Side-chain swaps in a nanobody against a Perkinsus marinus protein

The starting design is a nanobody (VHH) that sits with all three of its CDR loops against a mostly helical surface of the putative membrane associated progesterone receptor from Perkinsus marinus.

Target: MTIPTKAGWTAAELSAYDGSNDTPILIGVKGKVYNVWTRPDFYGPGGGYHVFAGRDASRLLAKGILDEADDNGEELNKHELEQLDDWAQMFESKYPYVGTLAE

Starting nanobody: EVQLVESGGGLVQAGGSLRLSCAASGSGYEFFYARWYRQAPGKQRELVASITDEGITKYVDSVKGRFTISRDNAENTLYLQMNSLKPEDTAVYYCWDLDMYRKLREYWGQGTQVTVSS

Structure prediction before any mutation:
Amino acid sequence: MTIPTKAGWTAAELSAYDGSNDTPILIGVKGKVYNVWTRPDFYGPGGGYHVFAGRDASRLLAKGILDEADDNGEELNKHELEQLDDWAQMFESKYPYVGTLAE
Amino acid sequence: EVQLVESGGGLVQAGGSLRLSCAASGSGYEFFYARWYRQAPGKQRELVASITDEGITKYVDSVKGRFTISRDNAENTLYLQMNSLKPEDTAVYYCWDLDMYRKLREYWGQGTQVTVSS
């Protein structure tokens, strides 16, 4: 599936792309958006990481959590920021880049 | 608890070669997005090489053409083949994996010393 590269993906726009009803699966990581269509087993409906689909997953990835309710909203510490950077590099290495997150 | 264990370090003359290995202590471990790091005395830890589960590799410029990262899925082992070693390659080398197969987390090894004499 092909998604044109776009600057400024909003949360509302991104939420439409969670793999439901055969949509593309887009995930926001560290200000960038990636098409993870090659791993519907991870990110599609029923996948163990579906919580990332169609949204900015940065805080969940930084904290290593799979449930938004587990995010207490605290500022990311140094370790969490480093972990987020490692995840961002993984996503950049594996998945097509399709734009940036809106502020 | 899974532990990554490096081996294959040692003392070698400049121009020589070493092959580092990194194996998981637990059964059934698979590397997902793996790296070798190194830390020279008095310096910050730096990335050396990375490999994805699909085999895509990247290297820091100072080691390109000399080092090769690889993975053996059947042995669940990560490797770093280091050729044409230079004194500036002297460091403790760490393996690292960012796992999505078992848990959403990173794992570190405890390091293996590589010393390159001039």
């Amino acid at each position: 599936m092909t998604i044109p590269t776009k600057a400024g993906w909003t949360a509302a726009e991104l939420s439409a792309y969670d793999g439901s009803n055969d949509t593309p699966i887009l995930i926001g990581v560290k200000g960038k958006v990636y098409n993870v269509w090659t791993r519907p087993d991870f990110y599609g409906p029923g996948g163990g990481y579906h919580v990332f689909a169609g949204r900015d997953a940065s805080r969940l990835l930084a904290k290593g959590i799979l449930d938004e309710a587990d995010d207490n909203g605290e500022e990311l510490n140094k370790h969490e920021l480093e972990q987020l950077d490692d995840w961002a590099q993984m996503f950049e290495s594996k998945y097509p880049y399709v734009g940036t997150l809106a502020e | 608890e899974v532990q990554l264990v490096e081996s294959g370090g040692g003392l070698v003359q400049a121009g020589g070669s070493l092959r580092l290995s990194c194996a998981a202590s637990g059964s059934g471990y698979e590397f997902f997005y793996a790296r070798w790091y190194r830390q020279a005395p008095g310096k910050q830890r730096e990335l050396v090489a990375s490999i994805t589960d699909e085999g895509i590799t990247k290297y820091v410029d100072s080691v390109k053409g000399r080092f090769t990262i690889s993975r053996d899925n059947a042995e669940n082992t990560l490797y770093l083949q280091m050729n044409s070693l230079k004194p500036e390659d002297t460091a403790v080398y760490y393996c690292w994996d960012l796992d999505m197969y078992r848990k959403l987390r990173e794992y570190w090894g405890q390091g293996t010393q590589v010393t390159v004499s001039s």

Every structure and binding outcome here is computed, and none has been measured. Residues are numbered sequentially along each chain, without an antibody numbering scheme.

From CDR3, Leu98, Met100, Tyr101 and Leu104 cover an aromatic patch that includes the target's Phe42, Tyr43, Tyr49, Phe52 and Trp87. From CDR1, Phe32 and Tyr33 rest on target Met90, while Arg35 forms a salt bridge with target Asp86. CDR2 adds opposite charges: Asp53 pairs with target Arg39 and Lys94, and Glu54 with the same lysine. Each mutant is made from the running best, initially this design, and compared with it. All swaps are in the nanobody.

The first mutant is T52L, in CDR2, where threonine lies against target Lys94. It is predicted to bind worse. No reliable pose emerges, so the reason is uncertain, but a longer, purely hydrophobic side chain may fit poorly beside the lysine and its salt bridges. Thr52 stays.

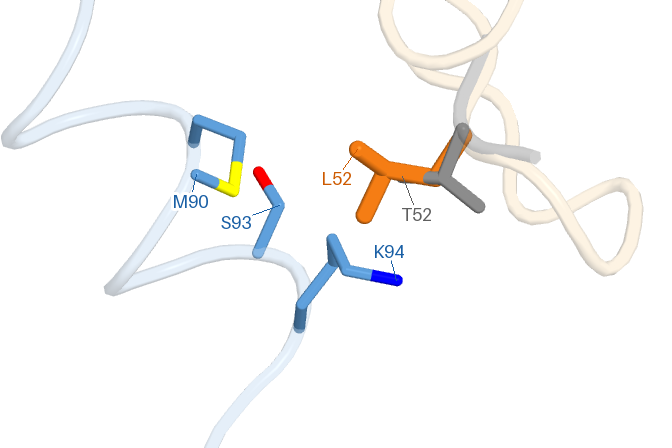
T52L laid onto the earlier pose, with the old side chain in gray, the new one in orange, and target Met90, Ser93 and Lys94 in blue. Throughout, dashed lines are the polar contacts of just the one model drawn; the text counts only contacts that most of the models share.

R105G removes a CDR3 arginine that only grazes target Trp87. This mutant is predicted to bind better and becomes the running best. Glycine has the same marginal contact with the tryptophan, so the contacts do not explain the gain.

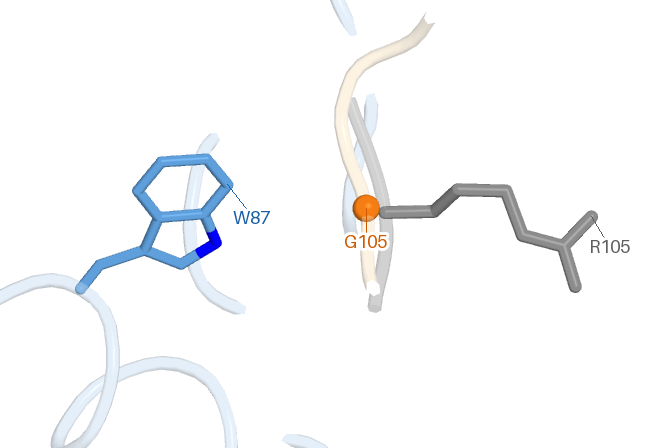
R105G beside target Trp87.

In CDR1, F32L replaces a ring that meets target Phe42, Met90 and Lys94. The mutant is predicted to bind far worse, and it cannot be placed with confidence. Leucine is still hydrophobic, which suggests that the site depends on phenylalanine's broad, flat shape. Phe32 is kept.

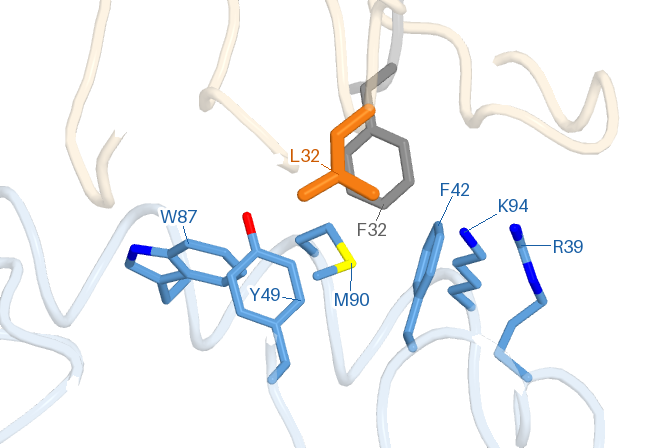
F32L with target Phe42, Met90 and Lys94 among the surrounding residues.

M100A shortens a CDR3 methionine that nestles among target Phe42, Tyr43, Tyr49 and Trp87 and makes a backbone hydrogen bond to that Tyr49. Predicted binding is far worse, with no dependable pose. Alanine's methyl group probably leaves the space between the rings empty, and the swap is dropped.

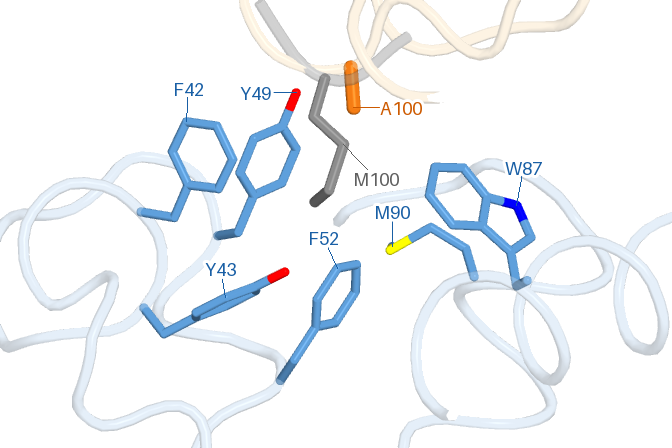
M100A laid onto the earlier pose, among target Phe42, Tyr43, Tyr49 and Trp87.

R35N+L98R changes the CDR1 arginine that bonds with target Asp86 and Gln89, along with the CDR3 leucine lying on target Asp86 and Trp87. The pair is predicted to bind far worse and is set aside, having no convincing pose. Losing a salt bridge and pushing a charge into a hydrophobic contact could each be costly, and this mutant cannot separate them.

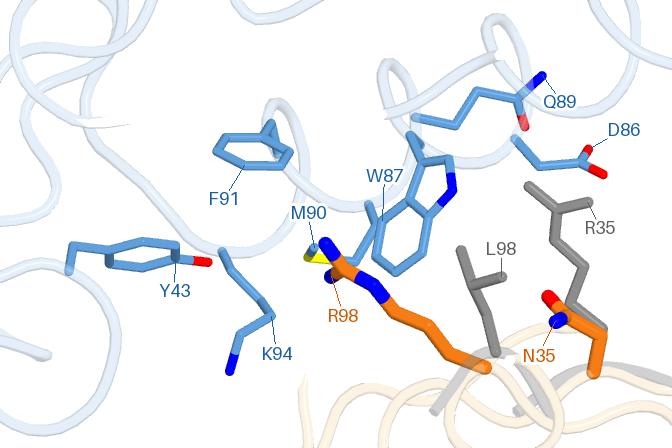
R35N+L98R laid onto the earlier pose, near target Asp86, Trp87, Gln89 and Met90.

E54H+L104F alters a CDR2 glutamate, now only brushing target Lys94, and a CDR3 leucine touching target Tyr49, Phe52, Gly64 and Trp87. This combination is predicted to bind far worse, so the running best is unchanged. There is no trustworthy pose to inspect. Removing a negative charge near the lysine might hurt, but the loss cannot be assigned to either swap from this result.

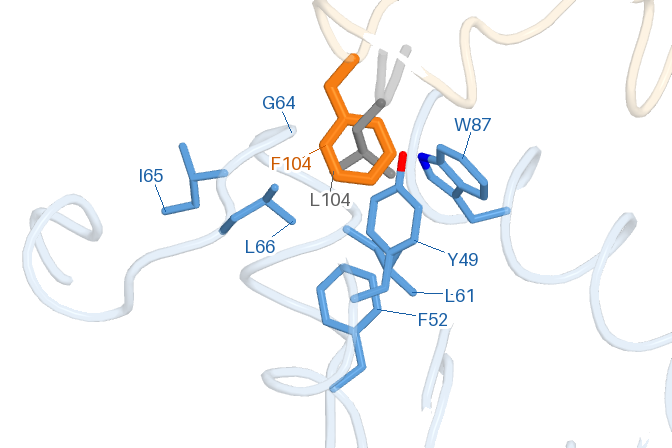
The L104F swap of E54H+L104F laid onto the earlier pose, with target Tyr49, Phe52, Gly64 and Trp87.

G105S puts a small polar side chain on the glycine at the fringe of target Trp87. It is predicted to bind worse, and glycine stays. Serine hardly reaches the tryptophan either, and the nanobody's Glu54 regains its salt bridge with target Lys94, so the contacts offer no reason for the decline.

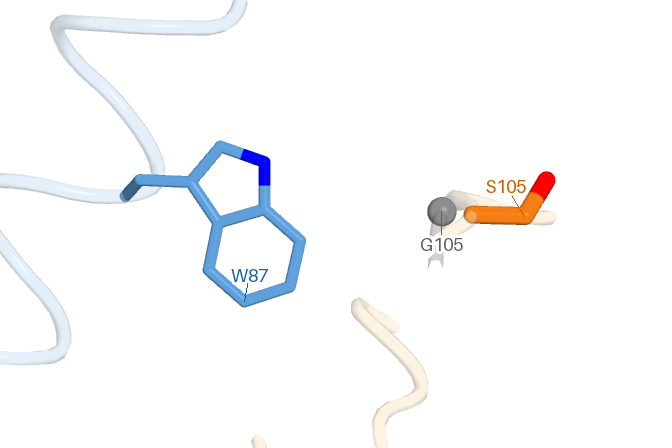
G105S next to target Trp87.

E30R+E106I replaces two glutamates: Glu30 in CDR1 has no lasting contact with the target, and Glu106 in CDR3 sits close to the like charge of target Asp86. The mutant is predicted to bind better, and both swaps join the running best. Arg30 still has no steady partner, whereas Ile106 rests on target Gln83. The nanobody's Glu54 also pairs with target Lys94, and its Leu98 reaches target Met90. Relief of charge repulsion is a plausible cause, although neither swap is tested alone.

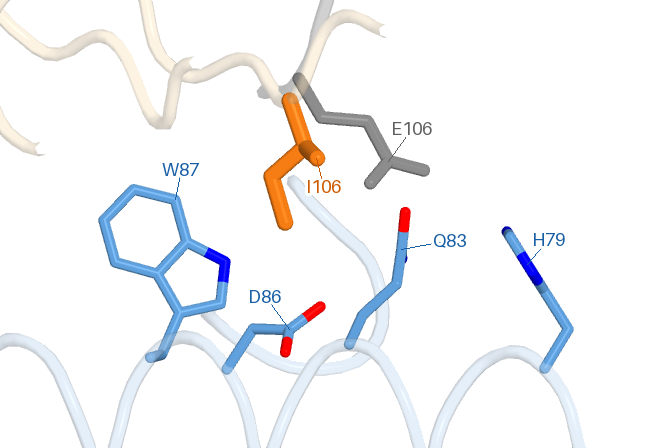
The E106I swap with target His79, Gln83, Asp86 and Trp87.

Y101L exchanges the CDR3 tyrosine that leans on target Phe42. The result is predicted to bind far worse, and tyrosine is retained. Leucine still touches that phenylalanine, but the nanobody's Tyr33 loses target Gln89 and its Glu54 loses the salt bridge. The ring-to-ring contact may help seat the other loops.

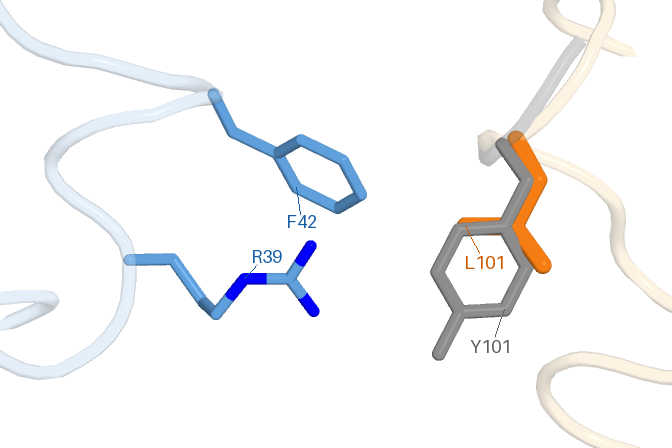
Y101L near target Arg39 and Phe42.

L98F enlarges the CDR3 leucine that now contacts target Asp86, Trp87 and Met90. This mutant is predicted to bind far worse and is discarded. Its placement is uncertain, but a rigid ring may be too bulky to lie against this helix.

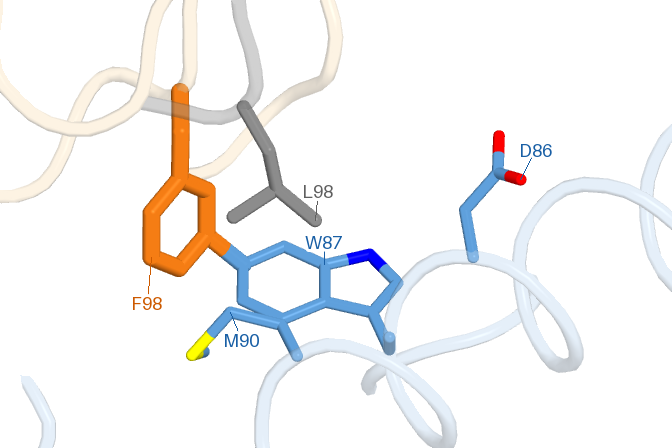
L98F facing target Asp86, Trp87 and Met90.

L98T gives the same position, with the same neighbours, a smaller and more polar side chain. It too is predicted to bind far worse. Threonine keeps only target Trp87. Although the nanobody's Ile106 picks up that tryptophan, its Tyr33 loses target Gln89, and its Thr52 and Glu54 lose target Lys94. Leucine stays, and the two results suggest that its size and hydrophobicity both suit the site.

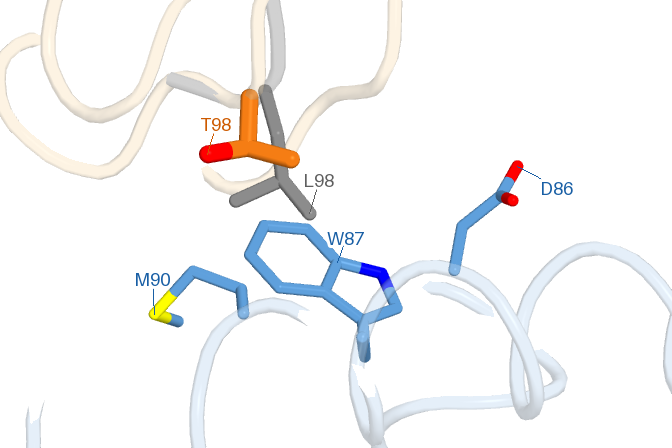
L98T facing target Asp86, Trp87 and Met90.

G105R restores the original arginine where glycine skims target Trp87. Predicted binding is about the same, so glycine remains. Arginine also just skims the ring, while the nanobody's Ile106 shifts from target Gln83 to Asp86. Glycine's earlier advantage seems to depend on the surrounding sequence, which has since changed.

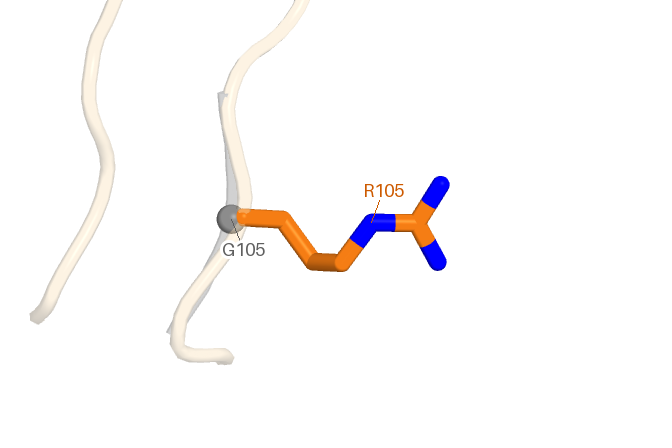
G105R, with no target residue near enough to be drawn.

L104V+I106L makes two conservative swaps in CDR3. Leu104 touches target Tyr49, Phe52, Gly64 and Trp87, with a backbone hydrogen bond to the tyrosine, and Ile106 touches target Gln83. The mutant is predicted to bind far worse, yields no reliable pose, and is dropped. Valine may be too short for its pocket, though the other swap could contribute.

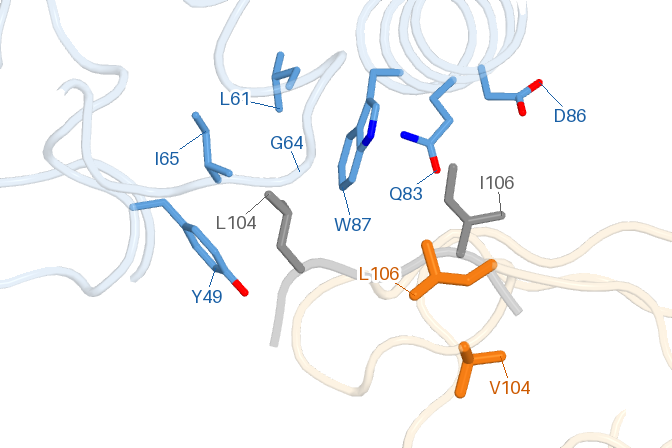
L104V+I106L laid onto the earlier pose, with target Tyr49, Gly64, Gln83 and Trp87.

L104F, now alone, puts a ring in place of that same leucine among target Tyr49, Phe52, Gly64 and Trp87. It is predicted to bind better and becomes the running best. Phenylalanine keeps those neighbours and adds target Leu61, Ile65 and Leu66, though the backbone hydrogen bond is no longer seen. Contact with target Asp86 passes from the nanobody's Leu98 to its Ile106. The ring probably fills the hydrophobic pocket more completely. The earlier loss with E54H+L104F may therefore reflect the histidine or the different background, which lacked E30R+E106I.

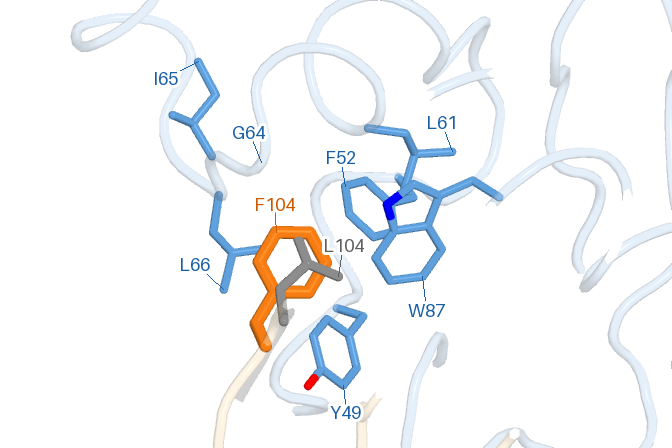
L104F among target Tyr49, Phe52, Leu61, Gly64, Ile65, Leu66 and Trp87.

Y33W enlarges the CDR1 ring resting on target Gln89 and Met90. This mutant is predicted to bind worse, so tyrosine stays. Tryptophan keeps the methionine but trades the glutamine for target Ser93. The nanobody's Phe32 and Thr52 both lose target Lys94, and its Ile106 moves from target Asp86 to Trp87. The wider ring may nudge neighbouring residues out of place.

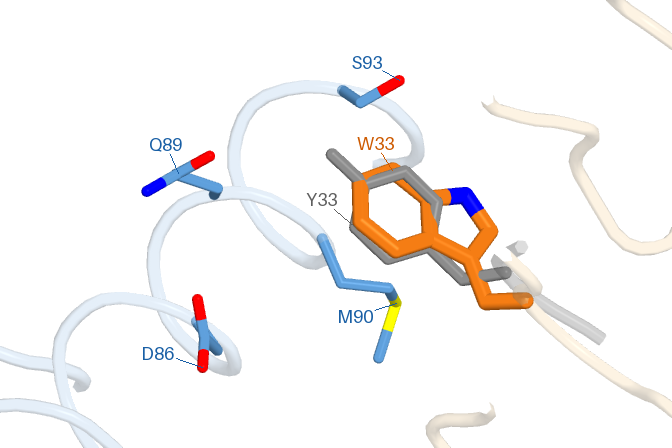
Y33W with target Asp86, Gln89, Met90 and Ser93.

F32P puts proline where the CDR1 phenylalanine meets target Phe42, Met90 and Lys94. It is predicted to bind far worse, without a credible pose, and is not kept. Proline removes the aromatic surface, as leucine did, and may also distort the loop's backbone.

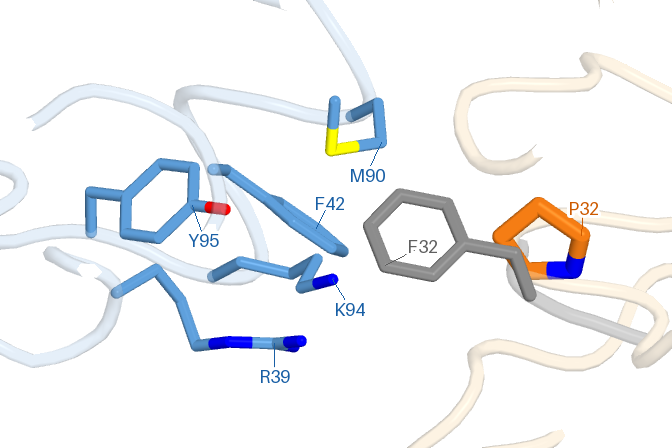
F32P near target Phe42, Met90, Lys94 and Tyr95.

R35N, by itself, replaces the arginine that forms a salt bridge with target Asp86 and a hydrogen bond with target Gln89. The mutant is predicted to bind far worse. The nanobody adopts a different pose, with Asn35 hydrogen bonding to target Tyr49. Arginine's reach and charge likely anchor the original orientation, and it stays. This swap alone could account for the loss with R35N+L98R.

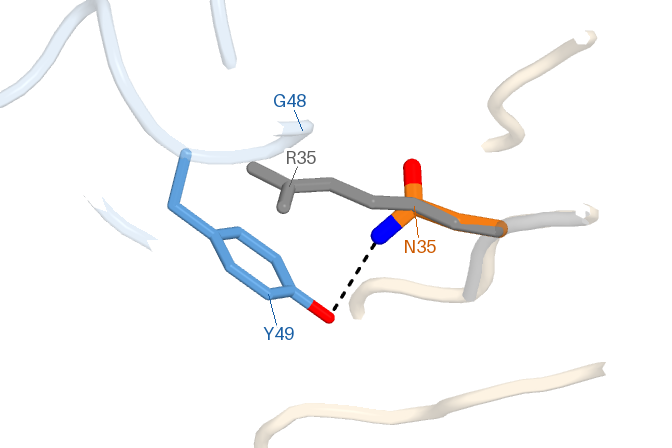
R35N with the earlier nanobody laid onto the new pose, beside target Gly48 and Tyr49.

M100V places a branched side chain where methionine lies among target Phe42, Tyr43, Tyr49 and Trp87. It is predicted to bind far worse, and no pose is well supported. Like alanine, valine probably cannot reach between the rings as the long, flexible methionine does. Met100 is kept.

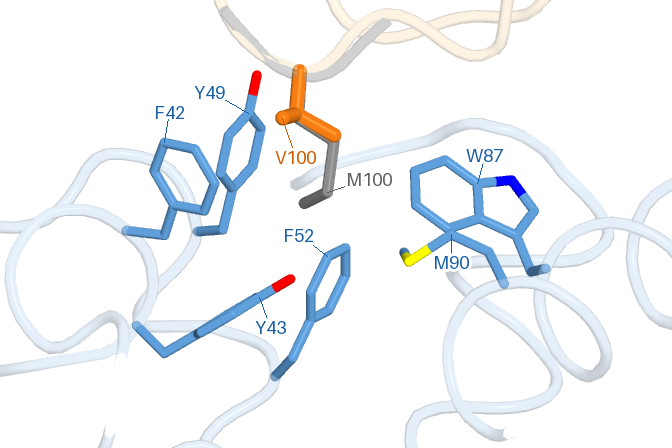
M100V among target Phe42, Tyr43, Tyr49 and Trp87.

The best design overall carries E30R+L104F+R105G+E106I. It is predicted to bind far better than the starting nanobody, and its interface is modelled with confidence.

Final nanobody: EVQLVESGGGLVQAGGSLRLSCAASGSGYRFFYARWYRQAPGKQRELVASITDEGITKYVDSVKGRFTISRDNAENTLYLQMNSLKPEDTAVYYCWDLDMYRKFGIYWGQGTQVTVSS

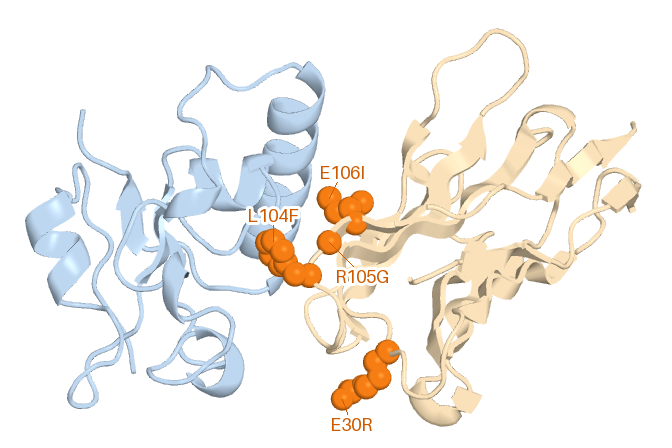
The final complex, with the target in pale blue, the nanobody in pale orange, and side chains that differ from the start as orange spheres.

Against this target, the predictions favor a closely fitted hydrophobic core from CDR3. That means a long, flexible methionine at binder position 100 among the target's rings, leucine at 98 against target Trp87 and Met90, tyrosine at 101 on target Phe42, and phenylalanine at 104 reaching toward target Leu61, Ile65 and Leu66. CDR1 extends this core with Phe32 and Tyr33 over target Met90.

Around the core, the predictions favor complementary charges. The binder's Arg35 pairs with target Asp86, while its acidic Asp53 and Glu54, beside a small Thr52, face the target's Arg39 and Lys94. An uncharged isoleucine at binder position 106 appears to suit the area near target Asp86, although it was introduced together with Arg30. Binder position 105 makes little contact, and its preference appears to depend on context.

The changes to avoid in the binder are shortening Met100, removing the rings at 32 or 101, resizing Leu98, adding bulk at 33 or 52, giving up Arg35, and probably placing an acid beside target Asp86. Hydrophobicity alone is not enough in these models, because each core position also calls for a particular length and shape.